Q: The target is the transcription antitermination protein NusB from Alphaproteobacteria: MDIPEEILPVMKPKPEARLAAVQALFQIEQGGMSIERVLGQFAEYRLSETADTELFEKLVRGTTVSTAKLDQTIAPALTAKWKLERIDATLRAILRCGVFEMIDATETPAPVLLEAYVDLAAAFFDDKDVAFINAVLDRLTRDIRPGSLVG

The starting design is a 91-residue minibinder: GKEEVKEFLEQQAEFFKKIAEEFMKAGNIAKAIGLFEDGVIEIIILKHVGWKKIKEKFKKSNEKLLKFIIKNKDKMSPEDREYLKEILKLI

Structure prediction before any mutation:
Amino acid sequence: MDIPEEILPVMKPKPEARLAAVQALFQIEQGGMSIERVLGQFAEYRLSETADTELFEKLVRGTTVSTAKLDQTIAPALTAKWKLERIDATLRAILRCGVFEMIDATETPAPVLLEAYVDLAAAFFDDKDVAFINAVLDRLTRDIRPGSLVG
Amino acid sequence: GKEEVKEFLEQQAEFFKKIAEEFMKAGNIAKAIGLFEDGVIEIIILKHVGWKKIKEKFKKSNEKLLKFIIKNKDKMSPEDREYLKEILKLI
């Protein structure tokens, strides 16, 4: 089965892995599928050949294993009217994945990770919602990595 | 950023269509069911974006997949039948 030419890479390897991880985490939470089935389907036909597969799997597995701890970190950063269990499920996946990578990838600069996950949010949400999401991620970044952001 | 994600999702939708056609041509019911779930989930994820053409490509391919799955229901394992039931609850 040949892969059509229109699958030439549009996204760089790490941004694609992060987008795919958010999609997979959404599917695991909302679809009730086993993590192994979801990872298998992504590897077979959802990820491009240039995707950072190692990052993708680390994000999906690490976020899933650590969900309770991640939620404990995320919930205080939300306002009183926003409950983590009541926000949009795509936003919940973005926040969980972003916080996991911010904790795990200590070698990657915090501003790089913050920008990466704000960019993902911008693809799925309106500018008003993105401004809020940026504020939440910025606060989380400062809590997780004190002193890492200039300004 | 946003433009790159949109272009990538357009490529995903076209790739989804082609893979759906290949699985249906091959008669692979189990893979068709798995791909149908991916389509259902993606349509749900995309409900917040204004990229109607991308969403419609997934919907059209998923409609064809479902018709194929129903037409070939005699070939489903008991496990695949239960899996399909769970997918349909998302709709």
């Amino acid at each position: 089965m040949d892969i059509p030419e229109e699958i030439l890479p549009v996204m760089k390897p790490k941004p694609e892995a992060r987008l795919a991880a958010v999609q997979a985490l959404f599917q695991i939470e909302q679809g009730g599928m086993s993590i192994e089935r979801v990872l298998g389907q992504f590897a077979e036909y959802r990820l491009s050949e240039t995707a950072d597969t190692e990052l993708f799997e680390k994000l999906v597995r690490g976020t899933t294993v650590s969900t309770a701890k991640l939620d404990q970190t995320i919930a205080p950063a939300l306002t009183a009217k926003w409950k983590l269990e009541r926000i949009d499920a795509t936003l919940r996946a973005i926040l969980r994945c972003g916080v996991f990578e911010m904790i795990d990838a200590t070698e990657t600069p915090a501003p790089v990770l913050l920008e990466a996950y704000v960019d993902l949010a911008a693809a799925f949400f309106d500018d008003k919602d993105v401004a809020f999401i940026n504020a939440v991620l910025d606060r989380l970044t400062r809590d997780i990595r004190p002193g890492s952001l200039v300004g | 950023g946003k433009e790159e994600v949109k272009e990538f999702l357009e490529q995903q939708a076209e790739f989804f269509k082609k893979i759906a056609e290949e699985f249906m041509k091959a008669g692979n019911i189990a893979k068709a069911i798995g791909l149908f779930e991916d389509g259902v989930i993606e349509i749900i994820i995309l409900k917040h974006v204004g990229w109607k053409k991308i969403k419609e490509k997934f919907k059209k391919s998923n409609e064809k997949l479902l018709k194929f799955i129903i037409k070939n229901k005699d070939k489903m394992s008991p496990e695949d039948r239960e899996y399909l039931k769970e997918i349909l609850k998302l709709i």

What is the site like?

A: It is mostly helical. The target offers nonpolar side chains such as L19, F26, M33 and F124, the ring of Y45, and polar groups including Q23, Q27, R37, Q41 and R46. All structures and binding effects here are computed, not measured.

Q: Each trial mutates the best binder so far, the template. Binder I41, in helix 2, rests against target F26 and Q27. Would I41→G loosen its grip?

A: Yes, the predicted grip loosens, and no reliable pose emerges. Glycine probably costs both nonpolar contact and helix stability. I41 stays.

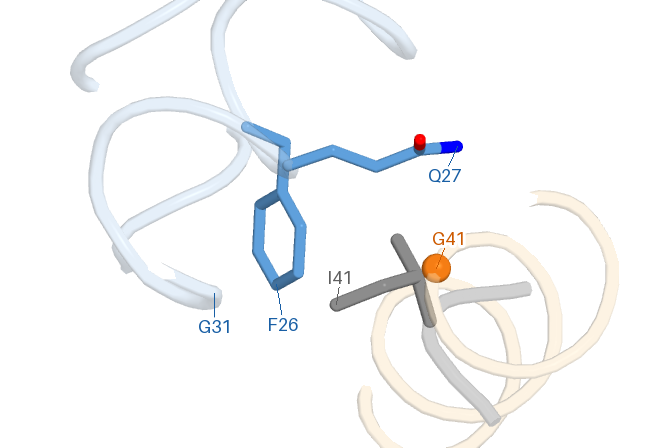
Binder I41→G near target F26, Q27 and G31, with the old side chain gray, the new residue orange and target residues blue. Throughout, dashed lines are the polar contacts of just the one model drawn; the text counts only contacts that most of the models share.

Q: Binder E22, in helix 1, has no steady target contact. Would E22→L bind better or worse than the template?

A: Worse, by prediction, so E22 stays. The variant cannot be placed with confidence, and the contacts don't explain the loss.

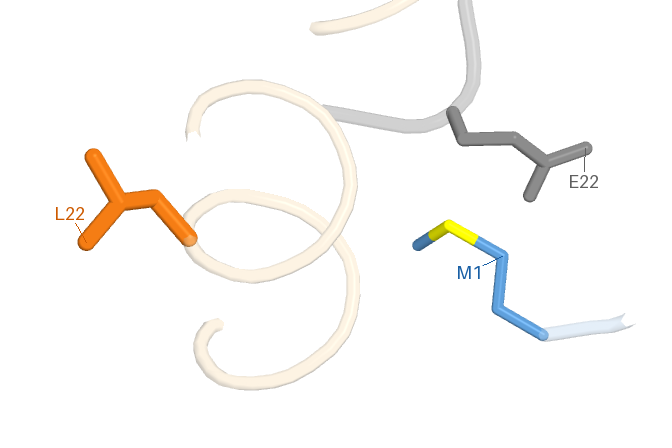
Binder E22→L, laid onto the earlier design's pose, with target M1.

Q: Binder I45, in helix 2, touches target Q23, F26 and F124. After I45→F, how well does it bind?

A: Far better, the prediction says, and this becomes the template. F45 meets the same three residues, so its larger ring probably fills the space beside the two target phenylalanines more fully. Binder V5 also gains contact with target L19, and binder Q12 hydrogen-bonds to target R46, although binder K31 loses its salt bridge to target E44.

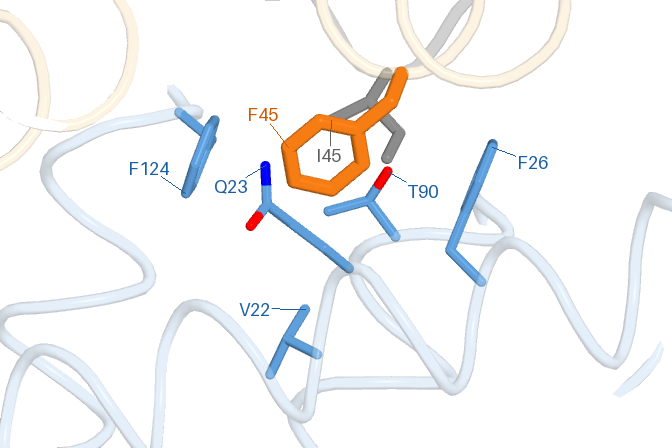
Binder I45→F among target Q23, F26 and F124.

Q: Binder E37, in helix 2, lies against target M33. Imagine a version differing only by E37→I. How would its affinity compare?

A: Predicted affinity is comparable, and the template stays. The isoleucine only grazes target R37, and the pose shifts. Binder F8 and L9 gain nonpolar contacts, while binder Q12 and E42 lose polar links to target R46 and binder F15 leaves target Y45. These changes may cancel out.

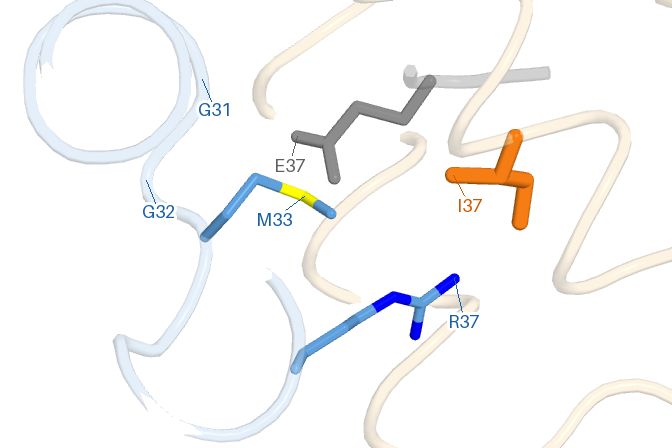
Binder E37→I near target M33 and R37.

Q: Binder E42, in helix 2, hydrogen-bonds to target Q23 and forms a salt bridge with target R46. Binder Y83, in helix 4, hydrogen-bonds to target R37. Would E42→L with Y83→K lose grip?

A: Yes, the modelled grip loosens greatly, and neither is kept. L42 touches target R46 but can form neither polar bond, and K83 only brushes the like-charged target R37. Binder Q12 loses target R46 too. The lost polar pairings are a likely cause, but the two mutations' shares can't be separated.

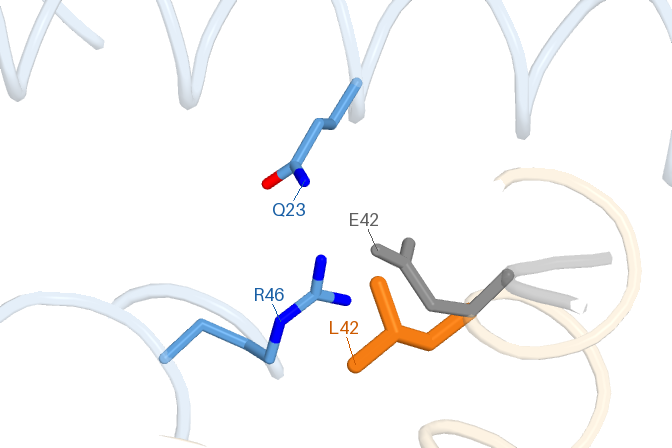
Binder E42→L beside target Q23 and R46.

Q: Binder F8, in helix 1, nestles against target M11, E16 and L19, while binder E42 holds target Q23 and R46. Would F8→K with E42→D bind better or worse?

A: Far worse in the prediction, with no dependable pose, so both are dropped. Putting a charge on a largely nonpolar patch and shortening the acid could each contribute.

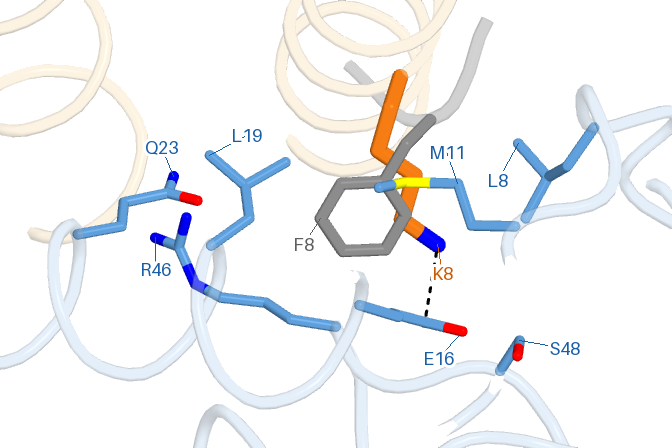
Binder F8→K with target M11, E16 and L19.

Q: Binder D38, in helix 2, hydrogen-bonds to target Y45. How well does the design bind after D38→P?

A: It is expected to bind far less well, and D38 stays. No convincing pose appears. Proline lacks the backbone hydrogen a helix needs, so it probably distorts this central interface helix.

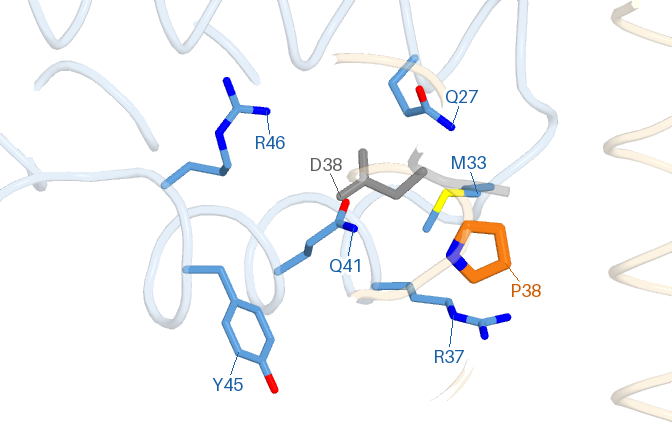
Binder D38→P near target Q27, Q41, Y45 and R46.

Q: Binder F45 sits against target Q23, F26 and F124. With only F45→S changed, how would affinity compare?

A: Computed affinity is much lower, and the pose is uncertain. A small polar serine presumably leaves the aromatic patch unfilled, which fits phenylalanine also outranking isoleucine. F45 stays.

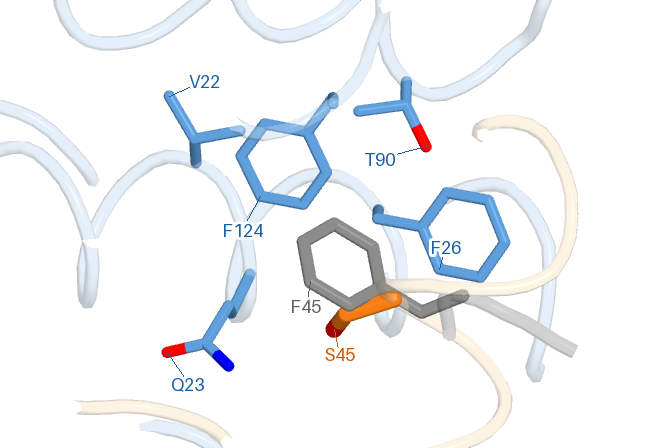
Binder F45→S among target Q23, F26 and F124.

Q: Binder G34, in helix 2, just skims target R37. If G34→D were made, would it lose grip?

A: No, its predicted grip tightens, and it becomes the template. D34 lies against target Y45 and hydrogen-bonds to it, and makes a backbone hydrogen bond with target Q41. Binder E4 gains target M11, while binder F15 slips from target Y45. The new bonds probably help, and replacing glycine may steady the helix.

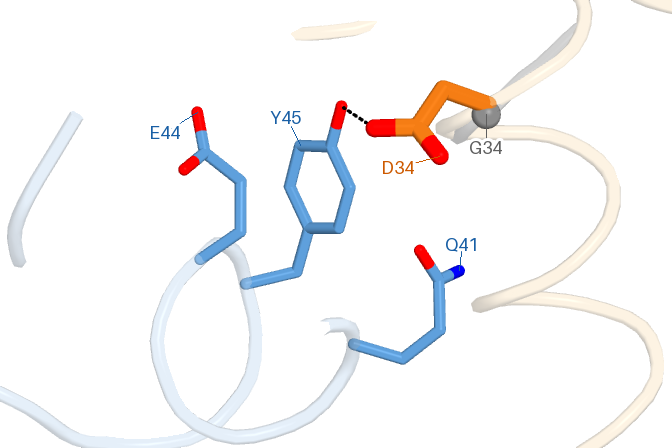
Binder G34→D with target Q41, E44 and Y45, the old binder laid onto the new pose.

Q: Binder E42 still links target Q23 and R46. Would E42→D alone bind better or worse?

A: Worse, as modelled, so E42 stays. D42 keeps the salt bridge to target R46 but loses the hydrogen bond to target Q23, and nearby polar contacts rearrange. Glutamate's extra carbon seems to let it reach both partners.

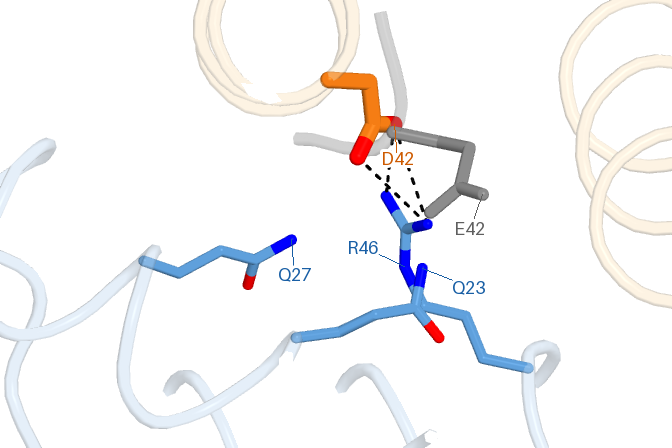
Binder E42→D beside target Q23, Q27 and R46.

Q: Binder D38 now touches target Y45 and forms a salt bridge with target R46. After D38→S, how well does it bind?

A: It is predicted to bind about as well, and the template stays. S38 hydrogen-bonds to target Q27 and Q41 instead, which may offset the lost salt bridge.

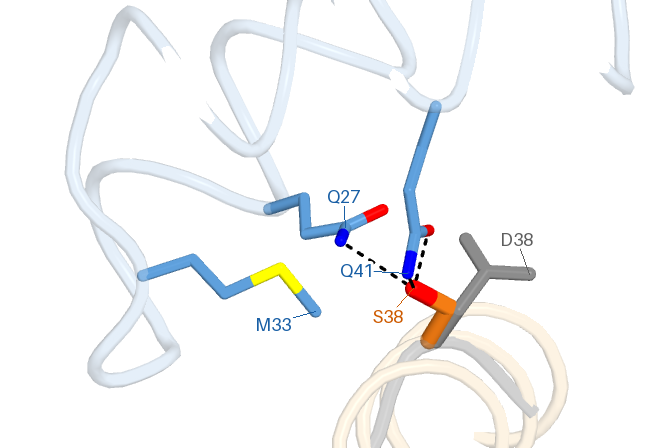
Binder D38→S with target Q27, M33 and Q41, the old binder laid onto the new pose.

Q: Binder I19, in helix 1, makes no lasting target contact. Imagine changing only I19→F. What happens to affinity?

A: Computed affinity is roughly unchanged, so I19 stays. The ring reaches target Y45, while binder E4 loses target V10. Apparently an added contact need not bring a net gain.

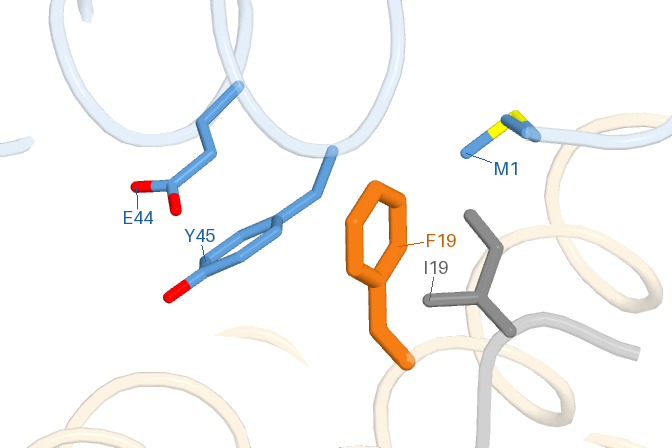
Binder I19→F near target E44 and Y45.

Q: Binder K18, in the same helix, also lacks a steady target partner. Would K18→R loosen the grip?

A: No, the modelled grip stays the same, and K18 remains. Arginine keeps the charge and finds no partner either, which likely explains the tie.

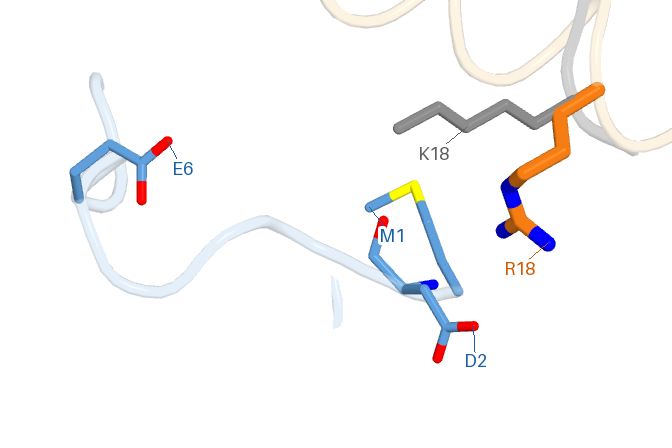
Binder K18→R with target M1, D2 and E6.

Q: Binder I41 now touches target Q27 and M33, with a backbone hydrogen bond to that glutamine. Would I41→L bind better or worse?

A: Better, by prediction, and L41 joins the template. It touches the same two residues without the hydrogen bond, so the contacts don't explain the gain. Leucine may fit more comfortably, and it generally favors helices more than isoleucine does.

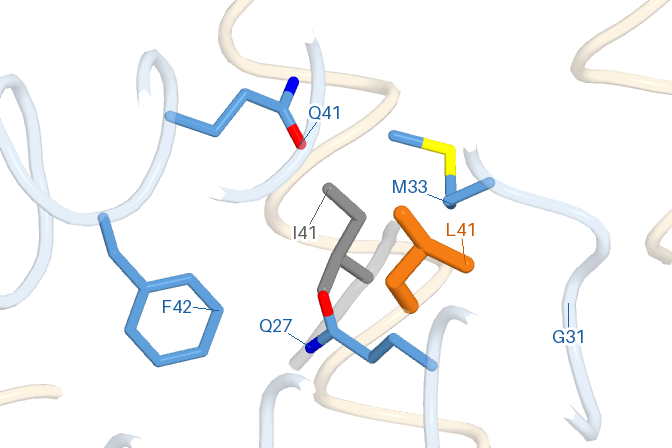
Binder I41→L beside target Q27, G31 and M33.

Q: Binder F15, in helix 1, hardly reaches target Y45. Binder D38 lies against target Y45 and R46, pairing with the arginine's charge. After F15→R with D38→H, how well does it bind?

A: Better than before in the prediction, and both are carried forward. R15 hydrogen-bonds to the backbone of target E44, R46 and L47, while H38 settles against target Q41, F42 and Y45. Binder Q12 loses its hydrogen bond to the target R46 backbone. Arginine suits the exposed carbonyls where a helix ends, and histidine's ring may suit its aromatic neighbors, but neither mutation can be credited alone.

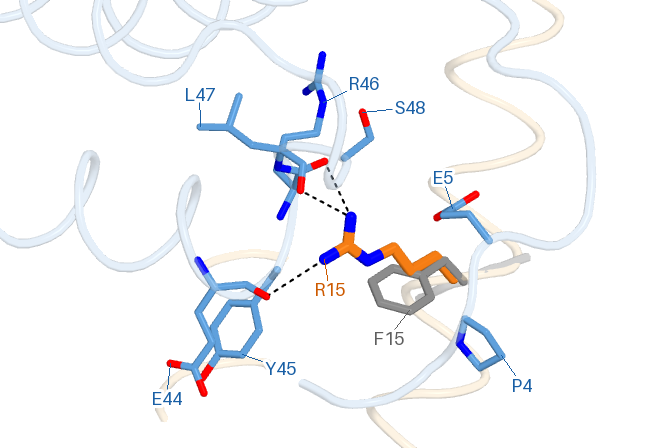
Binder F15→R with target E44, Y45, R46 and L47.

Q: Which design is best overall?

A: The one carrying F15→R, G34→D, D38→H, I41→L and I45→F. It is predicted to bind far better than the start, with a confidently modelled interface.

Its sequence is: GKEEVKEFLEQQAERFKKIAEEFMKAGNIAKAIDLFEHGVLEIIFLKHVGWKKIKEKFKKSNEKLLKFIIKNKDKMSPEDREYLKEILKLI

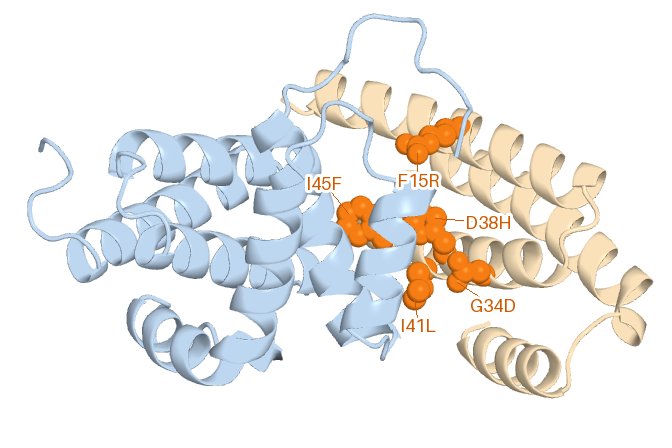
The whole final complex, with the target pale blue, the binder pale orange and side chains that differ from the start as orange spheres.

Q: So what does this target want from a binder?

A: The predictions favor a binder helix 2 that combines close packing with well-placed polar groups. The clearest preference is phenylalanine at binder position 45, against target F26 and F124. They also favor leucine at 41 beside target Q27 and M33, glutamate at 42 to reach both target Q23 and R46, and aspartate at 34 by target Q41 and Y45. Arginine at 15 and histidine at 38 are favored as a pair. Binder F8 and Y83 seem worth keeping, though each changes only alongside a mutation at 42.

The substitutions at binder positions 18, 19 and 37 make little predicted difference. The predictions argue against glycine at 41, serine at 45, proline at 38, a shorter acid at 42 and, for unclear reasons, leucine at 22.